# Reading a Helix-and-Strand Interface on a Thioesterase

The target is a YbgC/YbaW-family acyl-CoA thioesterase from Planctomycetota, a family that cleaves acyl-CoA thioesters. The binder covers a surface with two parts. One is a helix carrying His25, Gly26, Asn27, Phe29, Gln30 and Glu33. The other is a strand running from Leu57 to Phe66, largely hydrophobic and with backbone available for pairing.

Every structure and every binding outcome here is computed; nothing has been measured.

Target sequence: MTVAKHETSVRVRYAETDRMGIVYHGNYFQYFEIGRTEAMRSLGATYRALEERGFALAVVECAANFRAAAKYDDELRIVTIPAPAGRVRLRFDYEIWRGEKLLCEGFTVLACLREGKPVELPPEIRAMIGTA

The binder is a 76-residue minibinder. Its first helix lies against the target's helix, with Ser8 hydrogen-bonding to the backbone of His25 and Gly26. Its last strand pairs backbone to backbone with the target's strand through Ser67, Val69, Leu71 and Val73. This design is the first baseline.

Starting binder sequence: DLLEQFKSVAEAIKKQLSKEFGDLEYEEVKLPPNEDEGGAPKEYRAIFKNGTYTAYFSMRKESPDTSRVRLSVVEN

## 1. Positions 5, 8 and 68

This mutant has aspartate in place of Gln5, tyrosine in place of Ser8 and isoleucine in place of Arg68. It ranks worse than the baseline in the predictions. In the baseline, Gln5 packs against target His25 and Ser8 bonds to the helix backbone, while Arg68 makes only slight contact. The mutant's modelled pose is too uncertain to show new contacts. Tyrosine's bulk may not suit the place of a small serine, but the edits are not separated. The baseline stays.

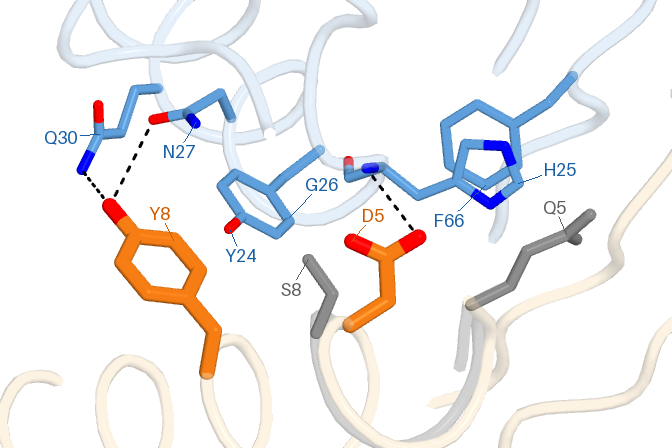
Aspartate in place of Gln5 and tyrosine in place of Ser8 (old gray, new orange), near target Tyr24, His25, Gly26, Asn27, Gln30 and Phe66 (blue). Here and below, any dashes link polar atoms that lie close in one sampled model; some don't hold up in repeat predictions, and the text doesn't count them.

## 2. Positions 20, 71 and 73

Here glutamine replaces both Glu20 and Leu71, and aspartate replaces Val73. The combination is predicted to diminish binding. Leu71 and Val73 normally pair with target Cys62 and Val60 and pack on them; in the mutant the binder sits differently and neither position keeps a steady contact. Polar and charged side chains probably suit this hydrophobic strand poorly. The baseline is unchanged.

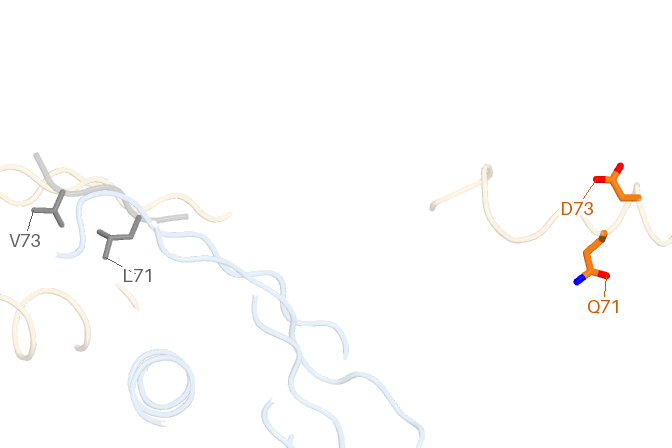
Glutamine in place of Leu71 and aspartate in place of Val73, with the old binder laid onto the new pose and no target residue close enough to draw.

## 3. Position 20

The single edit is glutamine in place of Glu20, and it is predicted to boost binding. Glu20, near the end of the first helix, packs on target Ala58. Gln20 keeps that packing and adds a side-chain hydrogen bond to the backbone of Val59. A neutral amide probably fits beside this strand better than a negative charge. Elsewhere, Tyr53 gains a hydrogen bond to the backbone of Gly116. Gln20 carries forward into the new baseline, and its success alone shifts suspicion in the previous mutant towards positions 71 and 73.

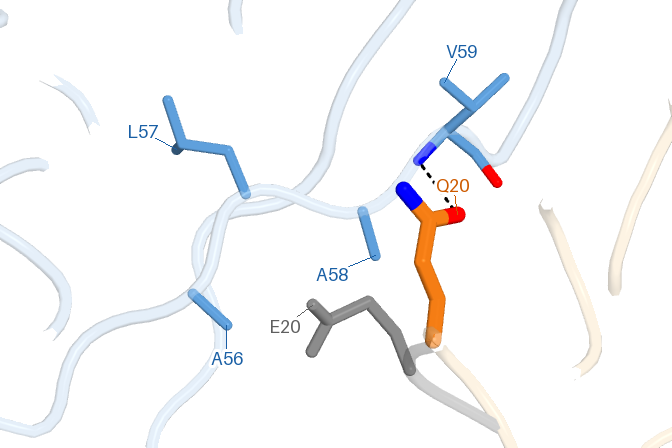
Glutamine in place of Glu20, near target Ala56, Leu57, Ala58 and Val59.

## 4. Positions 5, 20 and 71

Threonine in place of Gln5, leucine in place of Gln20 and phenylalanine in place of Leu71 make up this mutant, which is predicted to bind far more weakly. The baseline's Gln5 hydrogen-bonds to His25, Gln20 to the backbone of Val59, and Leu71 packs on Cys62. No trustworthy pose emerges to show what replaces them. Threonine and leucine are less able to supply the lost amide contacts, a likely part of the cost, though the edits cannot be ranked. The baseline stays.

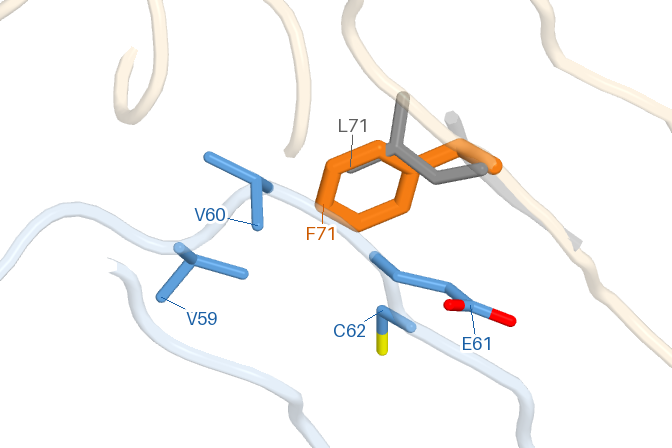
Phenylalanine in place of Leu71, near target Val59, Val60, Glu61 and Cys62.

## 5. Position 66

Serine in place of Thr66 is the only edit, and the mutant ranks better by prediction. This position, at the start of the binder's last strand, only grazes the target around Phe66 and Arg67 with either residue. The visible changes lie elsewhere: Ser8 gains a hydrogen bond to the backbone of His25, and Gln20 packs on Val59, while Val9 loses contact with Gly26. The smaller side chain may let the strand settle slightly differently, but the contacts do not prove it. Ser66 joins the baseline.

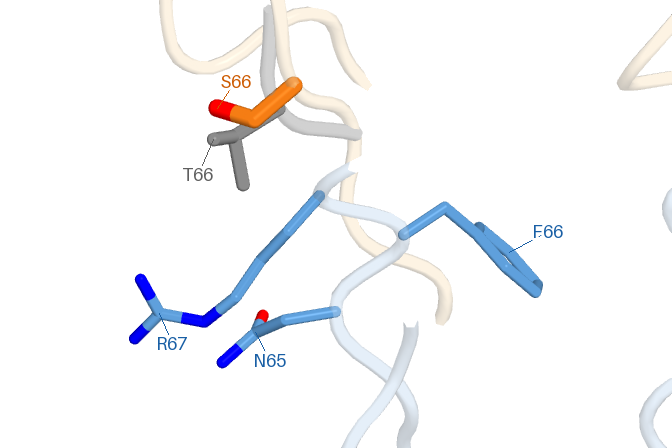
Serine in place of Thr66, near target Asn65, Phe66 and Arg67.

## 6. Position 67

With glycine in place of Ser67, binding is predicted to be far weaker. The backbone pairing with target Phe66 survives, so the local contact does not account for the drop. Across the interface, however, Ser8 loses its hydrogen bonds to the backbone of His25 and Gly26, and Val9 leaves Phe66. Removing the side chain probably disturbs how strand and helix sit together. Ser67 remains.

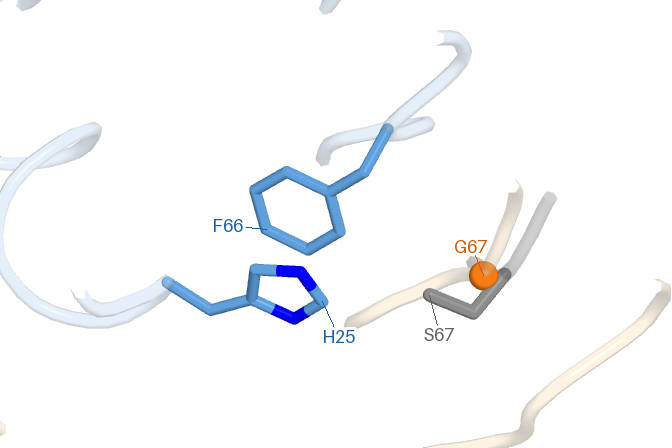
Glycine in place of Ser67, near target His25 and Phe66.

## 7. Position 20

Methionine in place of Gln20 is predicted to be very harmful. Met20 still packs on target Ala58 but loses both the packing on Val59 and the hydrogen bond to its backbone. Methionine is similar in length but lacks the amide, so the polar contact is the likely loss. This isolates the position, and the baseline keeps Gln20.

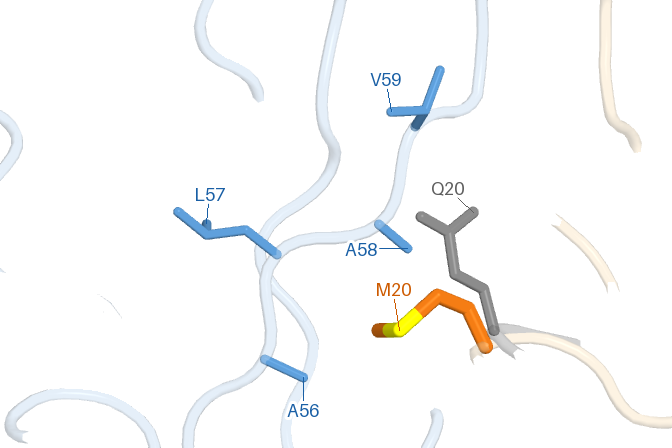
Methionine in place of Gln20, near target Ala56, Leu57, Ala58 and Val59.

## 8. Positions 69, 71 and 72

This mutant puts threonine in place of Val69, phenylalanine in place of Leu71 and proline in place of Ser72. Its predicted rank is far worse. The baseline's Val69 packs on Phe29, Ala63, Ala64 and Phe66 and pairs with Ala64, while Leu71 pairs with Cys62. The new pose is too uncertain to interpret. Proline, which lacks a backbone hydrogen for bonding, is a plausible disruption in a strand, but its share cannot be isolated. None of the edits is kept.

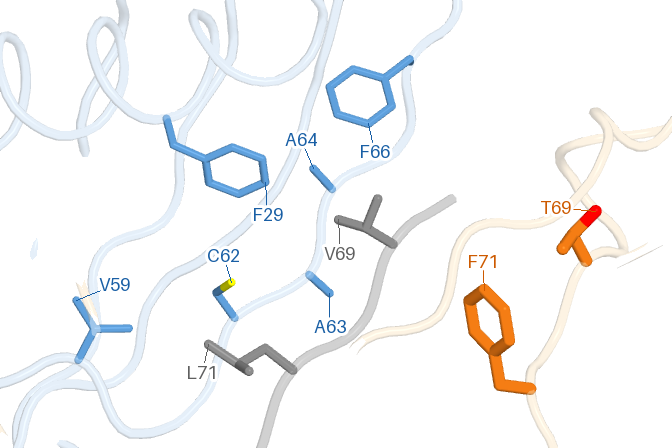
Threonine in place of Val69 and phenylalanine in place of Leu71, laid onto the earlier pose near target Phe29, Val59, Cys62, Ala63, Ala64 and Phe66.

## 9. Position 67

Tryptophan in place of Ser67 is predicted to diminish binding severely. Trp67 does gain contacts, packing on target His25 and Phe66 and hydrogen-bonding to His25. Yet its backbone pairing moves from Phe66 to Ala64, and Gln5 and Ser8 lose hydrogen bonds at His25. The large ring probably displaces its neighbours, so new packing comes at the expense of old. The baseline holds.

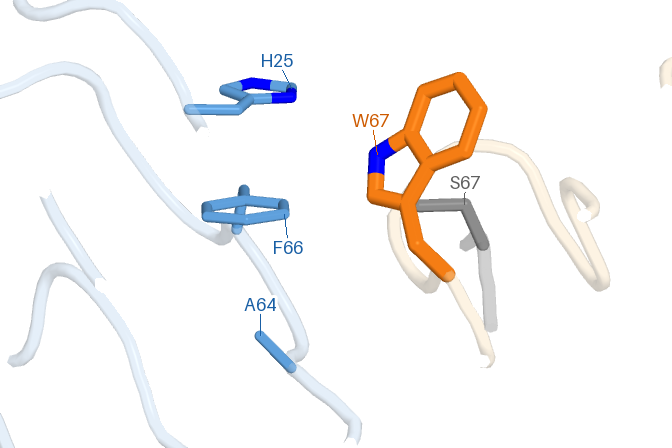
Tryptophan in place of Ser67, with the old binder laid onto the new pose near target His25, Ala64 and Phe66.

## 10. Position 65

Tryptophan in place of Asp65, in the loop before the last strand, ranks far worse in the predictions. Both residues only brush target Phe66 and Arg67, so the large ring finds no real packing. Gln20 loses contact with Val59, and Val69 with Ala64. These modest changes do not explain so large a drop. Asp65 stays.

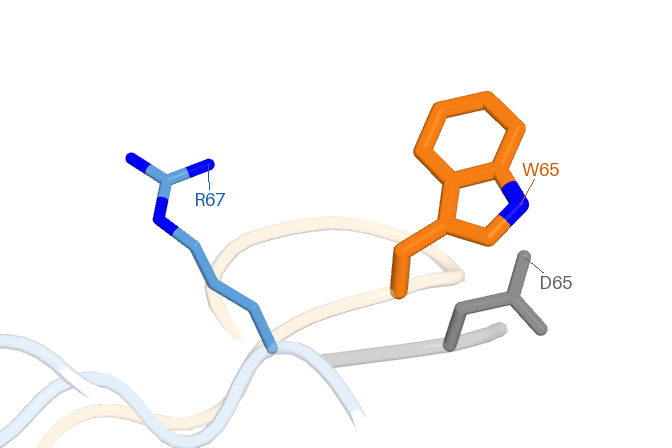
Tryptophan in place of Asp65, near target Arg67.

## 11. Positions 8, 9 and 71

Phenylalanine replaces Ser8 and Leu71, and isoleucine replaces Val9. Together the edits are predicted to be strongly harmful. Phe71 keeps its pairing with target Cys62 and also packs on Val59, and Arg70 gains a salt bridge with Glu61. Against that, Phe8 packs on Tyr24 but loses Ser8's hydrogen bonds to the backbone of His25 and Gly26, which phenylalanine's nonpolar side chain cannot make. That loss is a likely contributor, though not an isolated one. The baseline is unchanged.

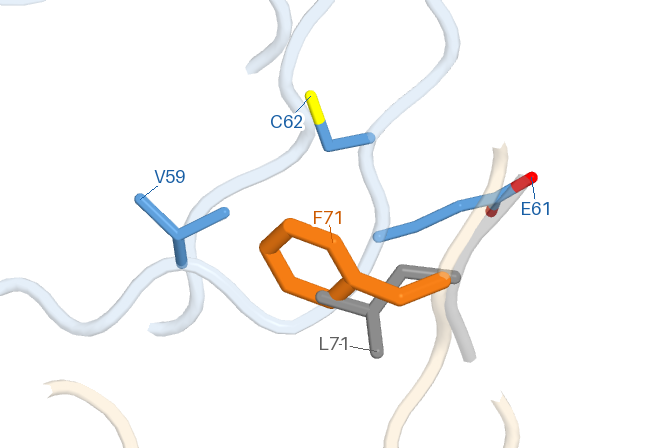
Phenylalanine in place of Leu71, near target Val59, Glu61 and Cys62.

## 12. Position 69

Leucine in place of Val69 is predicted to bind more tightly than the baseline. The backbone pairing with target Ala64 remains, as does packing on Ala63, Ala64 and Phe66. Leu69 reaches Cys62 and gives up Phe29. Gln5 and Val9 also lose some contacts, so the gain is not free; a larger hydrophobic side chain suiting this strand is the likeliest reason. Leu69 is carried forward.

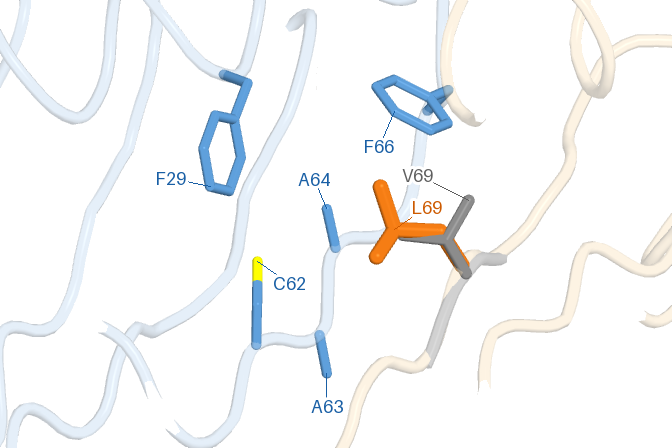
Leucine in place of Val69, near target Phe29, Cys62, Ala63, Ala64 and Phe66.

## 13. Position 8

Lysine in place of Ser8 is predicted to weaken binding greatly. Lys8 packs on target Tyr24 and hydrogen-bonds to it, but Ser8's bond to the backbone of Gly26 disappears. Ala12 also leaves Gly26, and Gln20 loses its hydrogen bond to the backbone of Val59. The long, charged side chain probably cannot stand in for the small serine here. Ser8 stays.

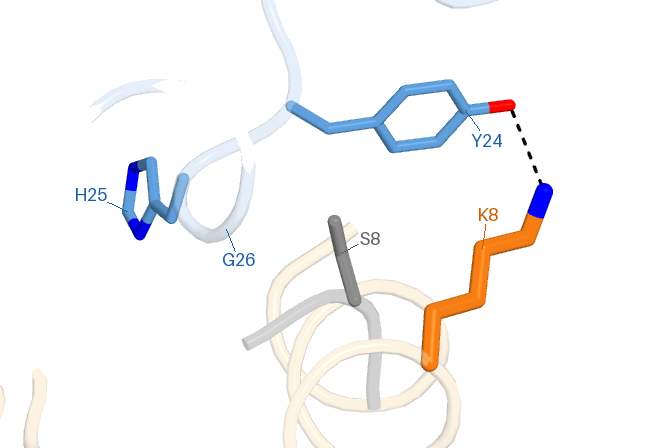
Lysine in place of Ser8, near target Tyr24, His25 and Gly26.

## 14. Position 67

Glutamine in place of Ser67 ranks far worse by prediction. The backbone pairing with target Phe66 is intact, and Leu69 even gains packing on Phe29. Nothing in these contacts explains the result. Ser67 remains in the baseline.

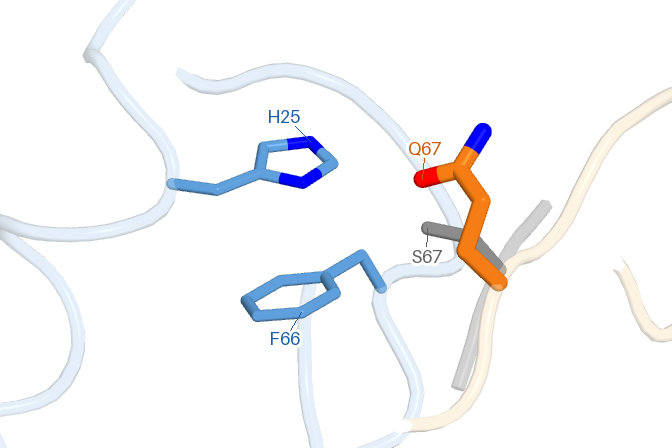
Glutamine in place of Ser67, near target His25 and Phe66.

## 15. Positions 9, 12 and 68

Serine in place of Val9, isoleucine in place of Ala12 and glutamine in place of Arg68 are predicted to boost binding together. Ser9 now hydrogen-bonds to the backbone of target His25 and Gly26, taking over a role Ser8 gives up. Ile12 packs on Tyr24 as well as Gly26, and Gln68 hydrogen-bonds to Asn65. Small and polar at position 9, larger and hydrophobic at 12, is a plausible match, but credit belongs to the set. All three edits carry forward.

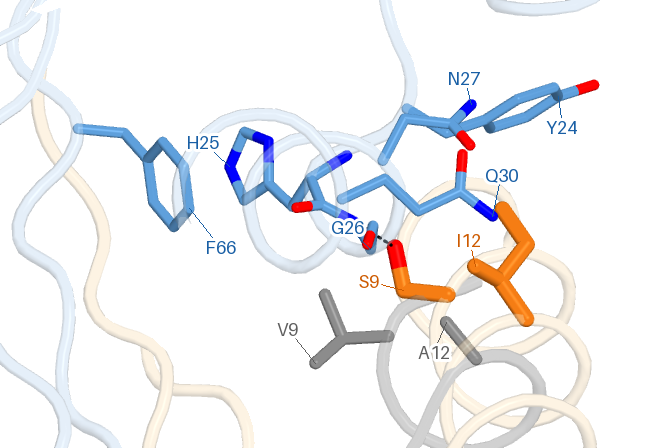
Serine in place of Val9 and isoleucine in place of Ala12, near target Tyr24, His25, Gly26, Asn27, Gln30 and Phe66.

## 16. Position 9

Arginine in place of Ser9 is predicted to be very harmful. The binder adopts a different pose, in which Arg9 has no steady contact and the hydrogen bonds to the backbone of His25 and Gly26 are gone. Arginine's size and charge probably do not fit where serine sits close to the helix. The baseline keeps Ser9.

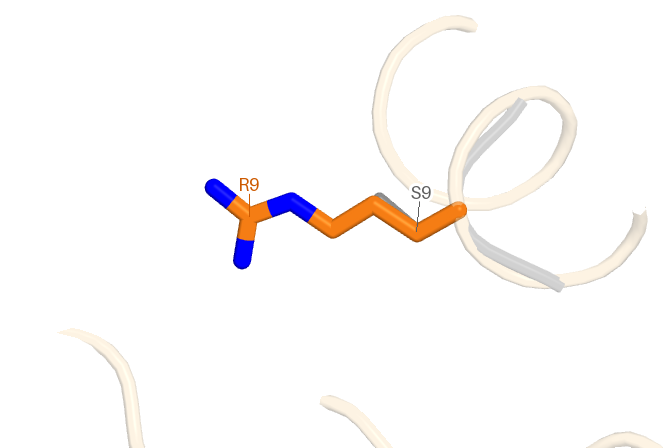
Arginine in place of Ser9, with the old binder laid onto the new pose and no target residue close enough to draw.

## 17. Position 67

Asparagine in place of Ser67 is predicted to be harmless, ranking about level with the baseline. Asn67 keeps the hydrogen bond to target His25 and the backbone pairing with Phe66, and adds packing on both. A modest polar side chain seems tolerated. With no clear gain, Ser67 stays.

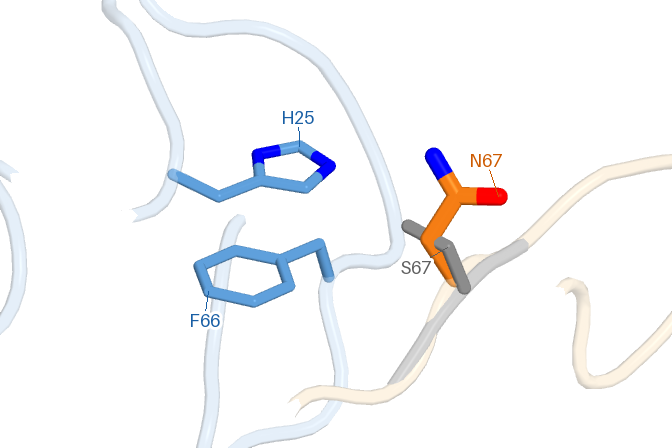
Asparagine in place of Ser67, near target His25 and Phe66.

## 18. Positions 2, 8 and 67

The edits are aspartate in place of Leu2, lysine in place of Ser8 and glutamine in place of Ser67. This mutant ranks better in the predictions. Position 2 has no steady target contact before or after. Lys8 packs on Tyr24, as Ser8 does in this baseline, and Gln67 packs on His25 and Phe66 while keeping its backbone pairing. Lysine and glutamine each fared badly alone earlier; now Ser9 holds the helix backbone, so Lys8 has no such bond to lose, a likely reason it is tolerated. The three edits enter the baseline together, their shares unknown.

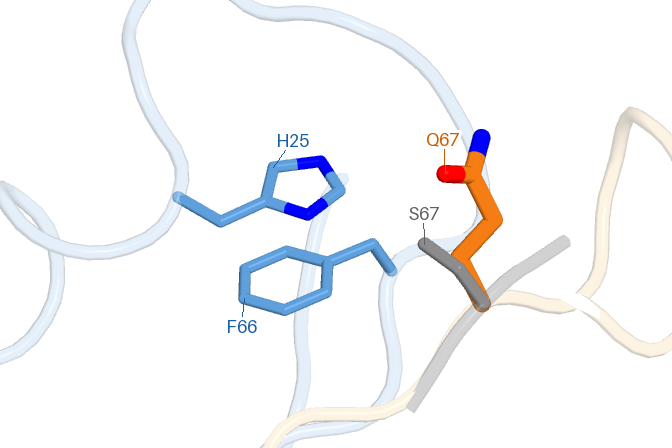
Glutamine in place of Ser67, near target His25 and Phe66.

## 19. Positions 9, 16 and 53

Valine in place of Ser9, glutamate in place of Gln16 and tryptophan in place of Tyr53 are predicted to be harmful together. Val9 packs on Tyr24 and His25 but loses serine's hydrogen bonds to the helix backbone. Glu16 still packs on Phe29, now near the like charge of target Glu33. Trp53 gains packing on Leu113 and Pro118. Lost polarity at 9 and repulsion at 16 may outweigh that gain, though the edits are not separated. The baseline stands.

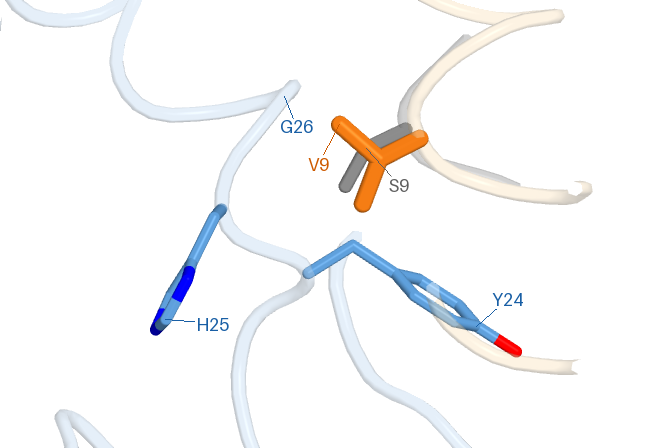
Valine in place of Ser9, near target Tyr24, His25 and Gly26.

## The final design

The last baseline, from mutant 18, is the best overall and is predicted to bind far more tightly than the start. It carries Asp2, Lys8, Ser9, Ile12, Gln20, Ser66, Gln67, Gln68 and Leu69.

Final binder sequence: DDLEQFKKSAEIIKKQLSKQFGDLEYEEVKLPPNEDEGGAPKEYRAIFKNGTYTAYFSMRKESPDSQQLRLSVVEN

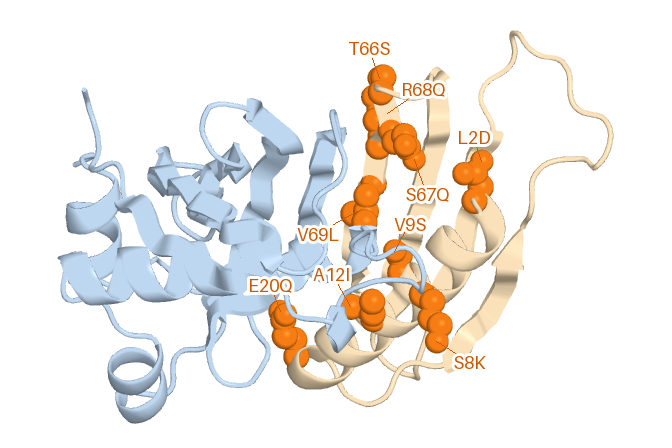
The whole final complex, target pale blue and binder pale orange, with side chains that differ from the start as orange spheres.

## What this target wants from a binder

The predictions favor a helix that meets the target's helix with small polar and fitted hydrophobic residues, beside a strand that extends the target's sheet.

On the helix, position 20 gives the clearest lesson: glutamine, which packs on Ala58 and Val59 and bonds to the strand backbone, is favored over glutamate and methionine in single edits. Position 9 favors serine near the backbone of His25 and Gly26. Arginine alone is strongly disfavored there; the cases for serine over valine come only from combinations. Isoleucine at 12 is promising but untested alone. Position 8 depends on its surroundings: lysine fails alone while Ser8 holds the helix backbone, yet belongs to a better combination once Ser9 does so.

On the strand, leucine at 69 is favored over valine. Leu71 and Val73 supply pairing and hydrophobic packing, and every combination that alters them ranks worse, though neither is tested alone. Position 67 accepts serine or asparagine, and glutamine only in the later combination; glycine and tryptophan are strongly disfavored.

The predictions also advise against tryptophan at 65, for reasons the contacts leave open, and suggest caution with negative charge near Glu33. Above all, an added contact is worth little if it costs the backbone bonds that hold helix and strand in place.